The starting design is a nanobody modelled against a NADAR domain-containing protein from Alphaproteobacteria, with all three CDR loops resting on a surface of helices and loops. Structures and binding effects here are model predictions, so experiments might show something different.

Target sequence: MAVSTIITEADLPLAASFEGFHPFIKGVFSQWHPTPFAIDGLSFHTAEQWMMFAKARLFADDQQADLILATPDPATQKRLGQRVQNFDQATWDASKINIVYAGNRAKFEQNEGAYRQLKSTSGLMLVEANPRDWIWGAGLAIDDPCLSQPQEWRGVNLLGRILTKVRSDLS

Starting nanobody: EVQLVESGGGLVQPGGSLTLSCAASGFISSIDFEAWYRQAPGKKRELVAYINFLGKKVYMKSVKGRFTISRDNAKNSVYLQMNSLRAEDTAVYYCAALRLISMRDYWGQGTLVTVSS

Folding the sequences together gives this model.
């Protein structure tokens, strides 16, 4: 663990540093893909479950944290996370990149098949092709040729950039 | 790696005041929040108040207006000012801290507060 341990957007790779891109919508790069991993003695079925659990813990909502751990279904995990009490947008925005990084680092570090797929994208920036998610994804559909032109992205592709950093940090 | 030590508990009459202190030692950058919990005999431990890394404070309903959480980053300390104390505030009070990067909860050993005539 480094002296500075909070990952922020400033620590994420920029699209301008890449000549090629690897778009995805499903599979091992998706937050919803079943890929078991453990963090500090707790087991998670998906990266989404970790993200929603960490959100509940961030706002001291112990009841929602327990409910999220009890369900393997990512749609239910997401809905439970939307009900976390004492939610504060500024606090979440300051923490969410670090949370999603930590979950994906554990996921790919602990799953050899997923790790091999991540390594196979070497040299490329991963891009979440989701026309409905402009924060985590590029805001474009999987078949949109603009996925290779970052100046045309509608979203900031936080997930793709986080996964690209995880790939680099695990190398 | 983080140790938390509470102090300031004791016996006080109803309507009185106490200040609890929680000193943190070890490496504490990246603590996402610090909190006070309490546990009365035979009851579940319950959140009393927290303060997060942005300074946002949250209080349980029964203590709002009477208790104040604060933090002194220079002293690595968190405080709970308890005013207008009532018999139902009698409990062991625990300081807690959370680091989301490791999901480690750090807890002190507790300090007893007794509110009695």
């Amino acid at each position: 663990m480094a002296v500075s341990t909070i990952i922020t957007e400033a620590d994420l790779p920029l699209a301008a540093s890449f000549e090629g891109f690897h778009p995805f919508i499903k599979g091992v790069f998706s937050q919803w893909h079943p890929t078991p991993f453990a963090i500090d003695g707790l087991s998670f079925h998906t990266a989404e479950q970790w993200m929603m659990f960490a959100k509940a813990r961030l706002f001291a909502d112990d009841q929602q944290a327990d409910l999220i751990l009890a369900t393997p279904d990512p749609a239910t995990q997401k809905r439970l996370g939307q009900r976390v009490q004492n939610f504060d947008q500024a606090t979440w925005d300051a923490s969410k990149i670090n949370i999603v990084y930590a979950g994906n680092r554990a996921k790919f570090e602990q799953n050899e098949g997923a790790y091999r797929q991540l390594k196979s994208t070497s040299g490329l920036m991963l891009v979440e092709a989701n026309p409905r998610d402009w924060i985590w994804g590029a805001g474009l559909a999987i078949d949109d040729p603009c996925l290779s032109q970052p100046q045309e992205w509608r979203g900031v592709n936080l997930l793709g950039r986080i996964l690209t950093k995880v790939r680099s940090d695990l190398s | 790696e983080v140790q938390l030590v509470e102090s300031g508990g004791g016996l006080v009459q109803p309507g009185g005041s106490l200040t609890l202190s929680c000193a943190a030692s070890g490496f504490i950058s990246s603590i996402d929040f610090e909190a006070w919990y309490r546990q009365a005999p035979g009851k579940k431990r319950e959140l009393v108040a927290y303060i997060n890394f942005l300074g946002k404070k949250v209080y349980m309903k029964s203590v709002k207006g009477r208790f104040t959480i604060s933090r002194d980053n220079a002293k690595n300390s968190v405080y709970l000012q308890m005013n207008s104390l009532r018999a139902e505030d009698t409990a062991v009070y625990y300081c807690a801290a959370l680091r989301l990067i490791s999901m480690r909860d750090y807890w002190g050993q507790g300090t007893l507060v007794t509110v009695s005539s």

Residues are numbered sequentially along each chain, without an antibody numbering scheme. The nanobody's F33 (CDR1), L47 (framework) and Y50 (CDR2) gather around target A60. Further along, CDR2 follows the target from N86 to A94, with binder K56 forming a salt bridge to target D88. CDR3 lies against the target helix bearing W50, R57 and L58, and forms salt bridges to target D40 and R57. This design is the first lead, and each mutant is made from, and compared with, the current lead.

## Mutant 1: L100K

What happens when L100K puts a charge into CDR3?

Prediction: The mutant ranks lower and is set aside. L100 packs against target L58 and I99, whereas the lysine version has no reliable modelled pose. A charge may be hard to accommodate beside those hydrophobic residues, at least in this sequence background.

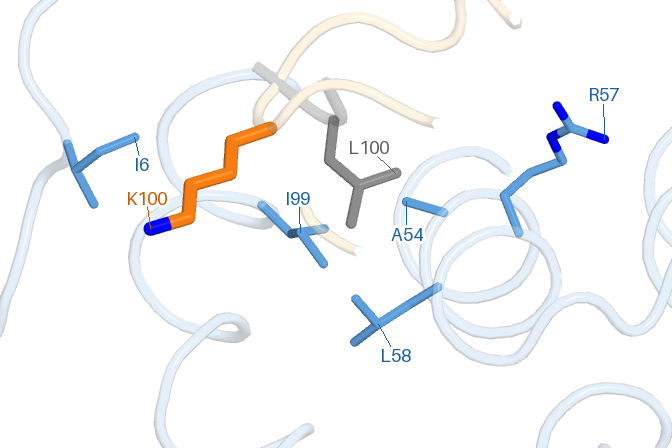
L100K, with the old side chain in gray, the new one in orange, and target residues including R57, L58 and I99 in blue. Only one of the repeated predictions is pictured each time, with dashes for its possible hydrogen bonds; the description keeps to bonds found in a majority of the models.

## Mutant 2: F53I

How does F53I, an aromatic-to-aliphatic edit in CDR2, fare?

Prediction: It is predicted to bind worse, so phenylalanine stays. The ring rests on target A94, and with isoleucine the complex cannot be placed with confidence. A flat ring plausibly covers this small helical residue better than a branched chain does.

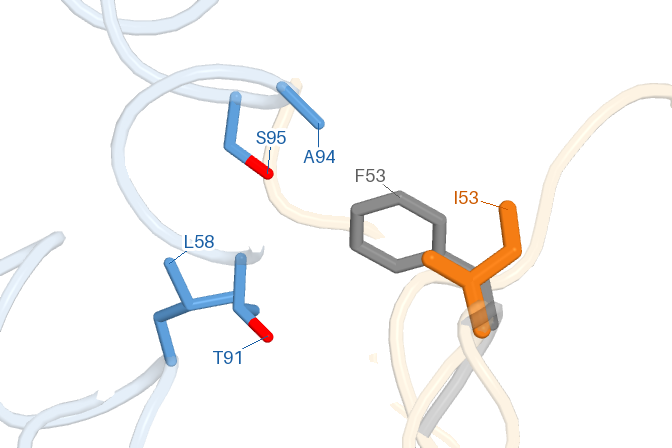
Binder edit F53I beside target L58, T91, A94 and S95.

## Mutant 3: S30N

What does S30N do in CDR1?

Prediction: It outperforms the starting design in silico and becomes the current lead. Serine has no consistent contact with the target, while asparagine packs against target I6. The slightly longer side chain seems to bring the target's N-terminal segment within reach.

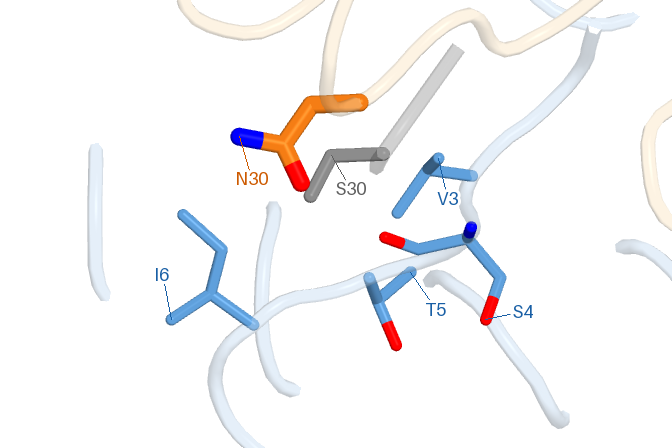
S30N with target V3, S4, T5 and I6.

## Mutant 4: L98K

How does L98K, placing lysine early in CDR3, compare?

Prediction: The edit is computed to be favorable and joins S30N in the current lead. L98 packs against target R57, while K98 sets a positive charge near that arginine. Binder I101 also loses its packing with target N98, and binder M103 with target W50. These contacts do not explain the gain.

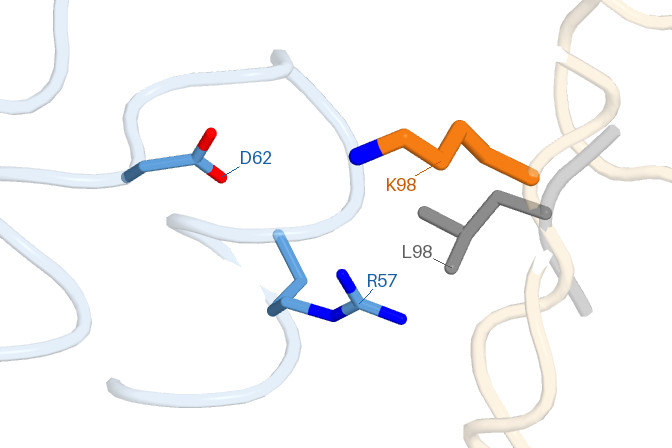
L98K with target R57 and D62.

## Mutant 5: F53W

What follows when F53W enlarges this CDR2 ring?

Prediction: The mutant ranks far lower and is dropped. In the current lead, binder F53 touches target T91 and A94. Tryptophan keeps both and adds target L58, but neighboring binder L54 loses T91. The bulkier ring may disturb the fit of CDR2 despite its extra reach.

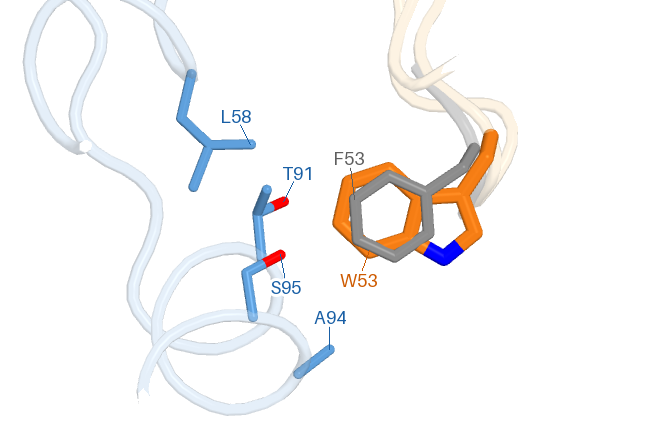
Binder edit F53W among target L58, T91, A94 and S95.

## Mutant 6: D105R

What is the effect of D105R, a charge reversal in CDR3?

Prediction: It is predicted to be highly damaging, and aspartate is retained. D105 forms a salt bridge with target R57. Arginine pairs with target D62 instead, while pressing against the like-charged R57.

Elsewhere, binder L47, S102 and M103 gain contacts, but binder F53 loses target T91, and binder L100 loses target A54 and R57. Turning attraction to R57 into repulsion probably contributes to the decline.

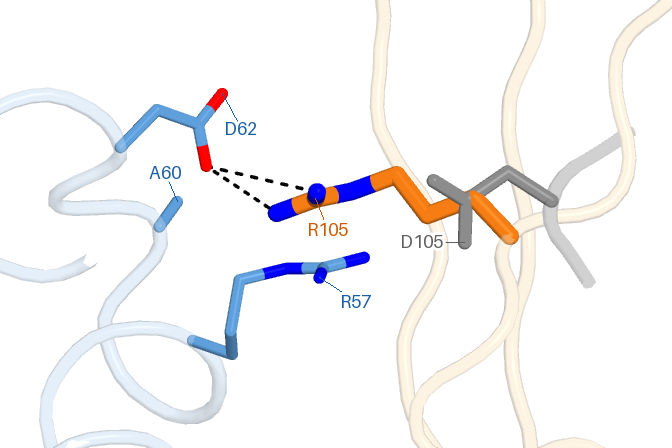
D105R with target R57, A60 and D62.

## Mutant 7: I101N

Does the polar CDR3 edit I101N change the ranking?

Prediction: It is predicted to be tolerated, ranking about the same, and the current lead stands. Asparagine keeps isoleucine's packing against target W50, adds target I99 and A102, and hydrogen-bonds to the backbone of target N98. Binder S102 gains hydrogen bonds too, but binder L100 loses target A54 and R57. Gains and losses may cancel.

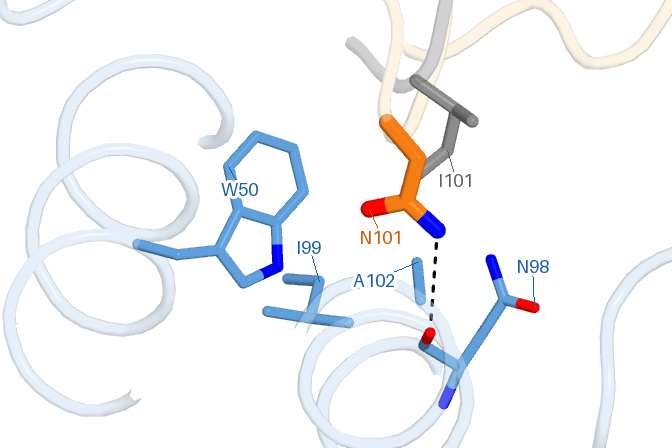
I101N with target W50, N98, I99 and A102.

## Mutant 8: K98D

How does the design respond when K98D makes this CDR3 position acidic?

Prediction: It underperforms severely in silico, so K98 remains. Aspartate replaces the like-charge pairing with a salt bridge to target R57. Binder F33 also gains packing against R57, and binder Y50 a hydrogen bond to the backbone of target L58. These apparently helpful changes leave the result unexplained.

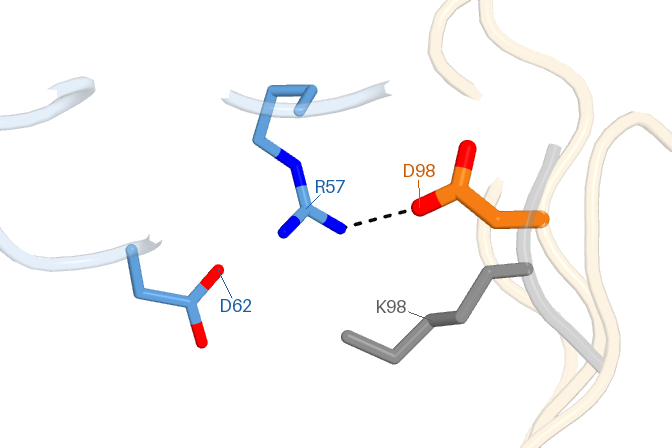
K98D beside target R57 and D62.

## Mutant 9: F53S

What comes of F53S, which puts a small polar residue in CDR2?

Prediction: The mutant is predicted to bind much worse and is not kept. Phenylalanine covers target T91 and A94, while serine makes no lasting contact. Together with the isoleucine and tryptophan results, this suggests a site suited to phenylalanine's particular size and shape.

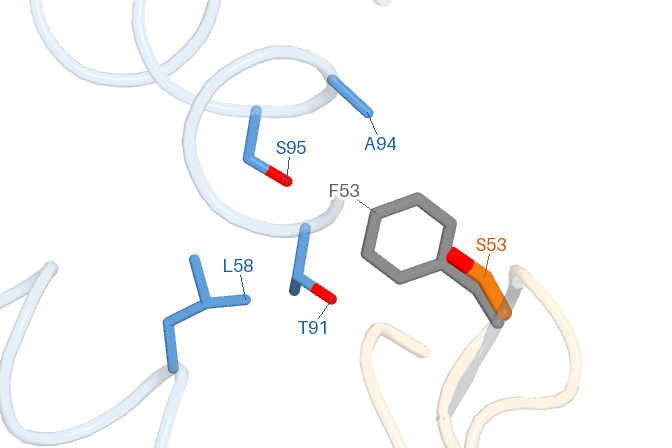
Binder edit F53S with target L58, T91, A94 and S95.

## Mutant 10: N30S

Where does N30S, restoring the CDR1 serine, rank?

Prediction: It ranks lower, and N30 is kept. In the current lead, asparagine packs against target S4 and hydrogen-bonds to it, whereas serine only grazes it. The partner differs from that in mutant 3, but both comparisons suggest a benefit from reaching the target's N-terminal segment.

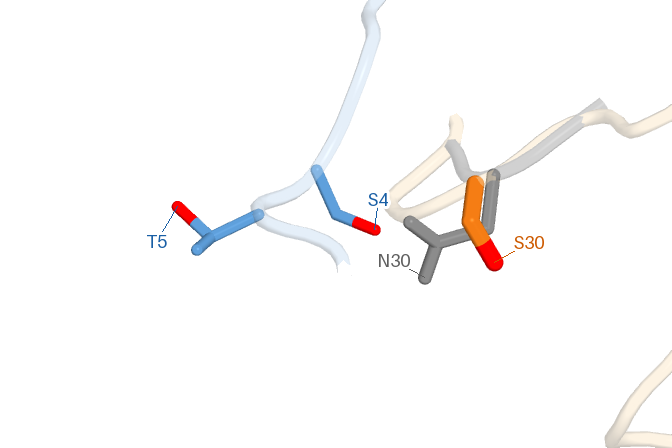
N30S with target S4 and T5.

## Mutant 11: L54Y

How does CDR2 take the aromatic edit L54Y?

Prediction: The edit is computed to be strongly unfavorable and is discarded. Leucine lies against target A90 and T91, and the tyrosine mutant yields no dependable pose. A longer, more rigid side chain may not fit against this helix.

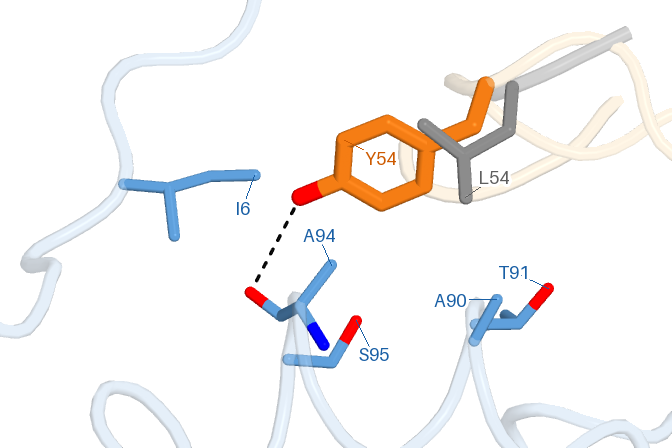
L54Y with target residues including A90, T91 and A94.

## Mutant 12: N52Y

What happens when N52Y exchanges a CDR2 amide for a phenol?

Prediction: The mutant ranks far below the current lead, which stays. N52 hydrogen-bonds to target T91, while the tyrosine version has no convincing bound arrangement. The large ring probably cannot reproduce that short polar link and may crowd its neighbors.

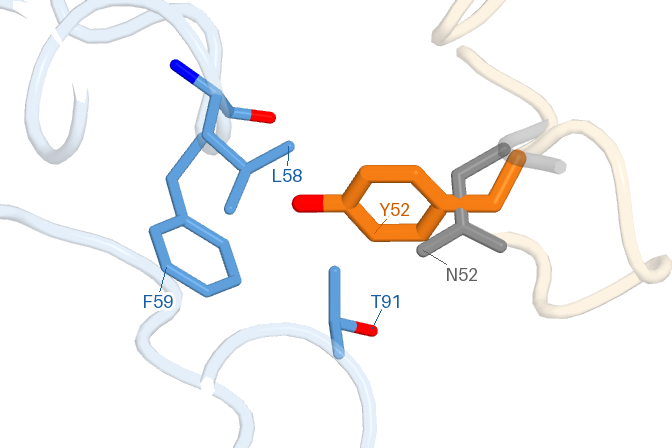
N52Y, laid onto the earlier design's pose, with target L58, F59 and T91.

## Mutant 13: F33D

How does F33D, an acid in place of a CDR1 ring, perform?

Prediction: It is predicted to be very damaging, so F33 stays. Phenylalanine packs against target A60, and with aspartate the pose becomes uncertain. The likely cost is replacing hydrophobic cover for alanine's methyl group with a charge that prefers water.

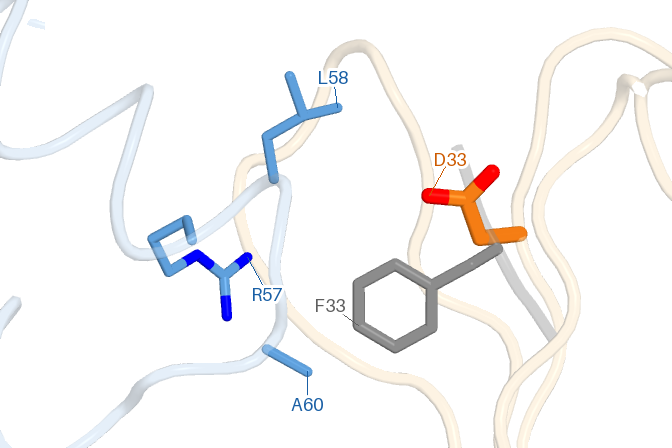
F33D, overlaid on the earlier design's pose, with target R57, L58 and A60.

## Mutant 14: F27Y

What difference does the hydroxyl added by F27Y make in CDR1?

Prediction: The edit is computed to be roughly neutral and is not carried forward. Phenylalanine touches target A2, and tyrosine touches target M1. Chain ends are often flexible, which may let either ring serve.

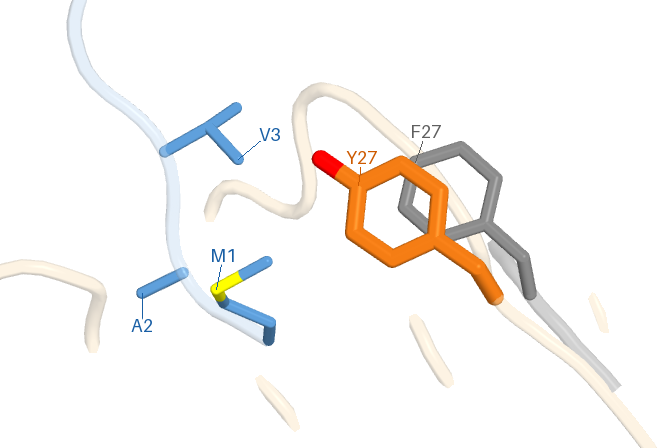
F27Y with target M1, A2 and V3.

## Mutant 15: L100K

How does the CDR3 edit L100K fare in the current lead?

Prediction: It is predicted to be advantageous, and this mutant becomes the current lead. L100 packs against target A54, R57, L58 and I99, whereas K100 lies against target I6. Binder M103 loses its contacts with target D40 and L42, so the contacts alone do not account for the gain.

The same edit ranks lower in mutant 1, which lacks S30N and L98K. One or both may allow CDR3 to settle differently, but no mutant separates their roles.

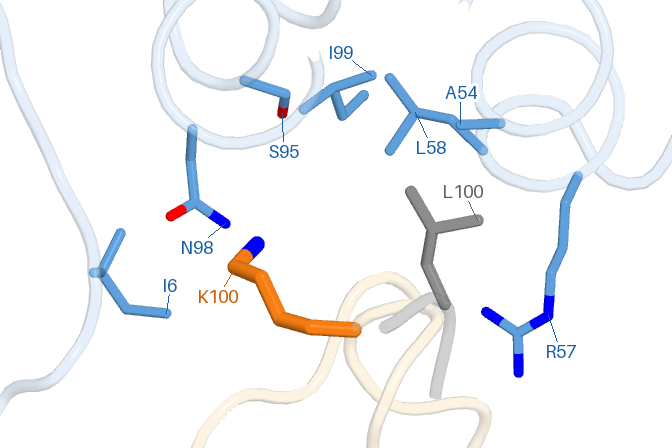
L100K with target residues including I6, A54, R57, L58 and I99.

## Mutant 16: D32E

What results when D32E lengthens a CDR1 acid by one methylene?

Prediction: The mutant is predicted to bind far worse, and D32 is retained. Both residues pack against target L58, so the contacts offer no clear cause. The longer chain may simply be harder to accommodate.

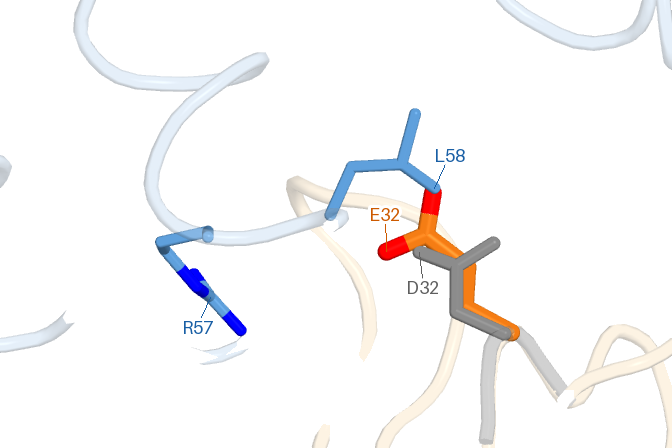
D32E with target R57 and L58.

## What this target wants

The best design overall is mutant 15, which carries S30N, L98K and L100K. It ranks far higher than the start, and its interface is predicted with confidence.

Final nanobody: EVQLVESGGGLVQPGGSLTLSCAASGFISNIDFEAWYRQAPGKKRELVAYINFLGKKVYMKSVKGRFTISRDNAKNSVYLQMNSLRAEDTAVYYCAAKRKISMRDYWGQGTLVTVSS

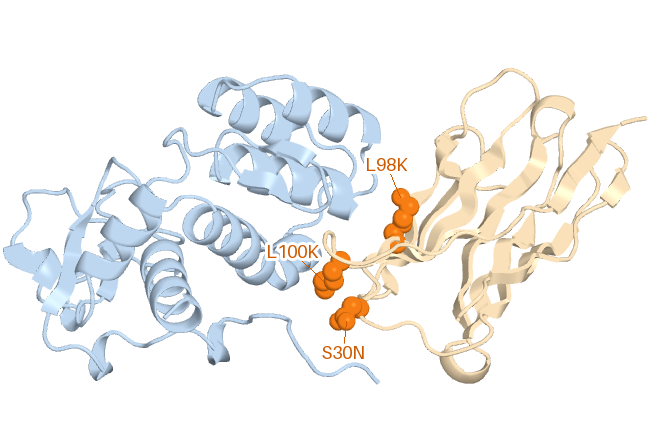
The whole final complex, with the target in pale blue, the binder in pale orange, and the side chains changed by S30N, L98K and L100K as orange spheres.

The predictions favor a closely fitted CDR2 along the target's A90 to A94 helix: a compact hydrogen-bonding asparagine at binder position 52, phenylalanine at 53 and leucine at 54. They also favor hydrophobic cover for target A60 from binder F33. Binder L47 and Y50 share that patch, and binder K56 pairs with target D88, though no mutant tests these three.

In CDR3, the predictions favor an acid at 105 facing target R57, lysine at 98, and lysine at 100 once N30 and K98 are present. In CDR1, they favor asparagine at 30 to reach the target's N-terminal segment, and aspartate over glutamate at 32. Binder position 27 accepts phenylalanine or tyrosine, and 101 accepts isoleucine or asparagine.

The predictions argue against tyrosine's bulk at binder positions 52 and 54, resizing or removing the ring at 53, an acid at 33 or 98, and a charge reversal at 105. Added contacts alone are a poor guide here, since even a new salt bridge can accompany much weaker predicted binding.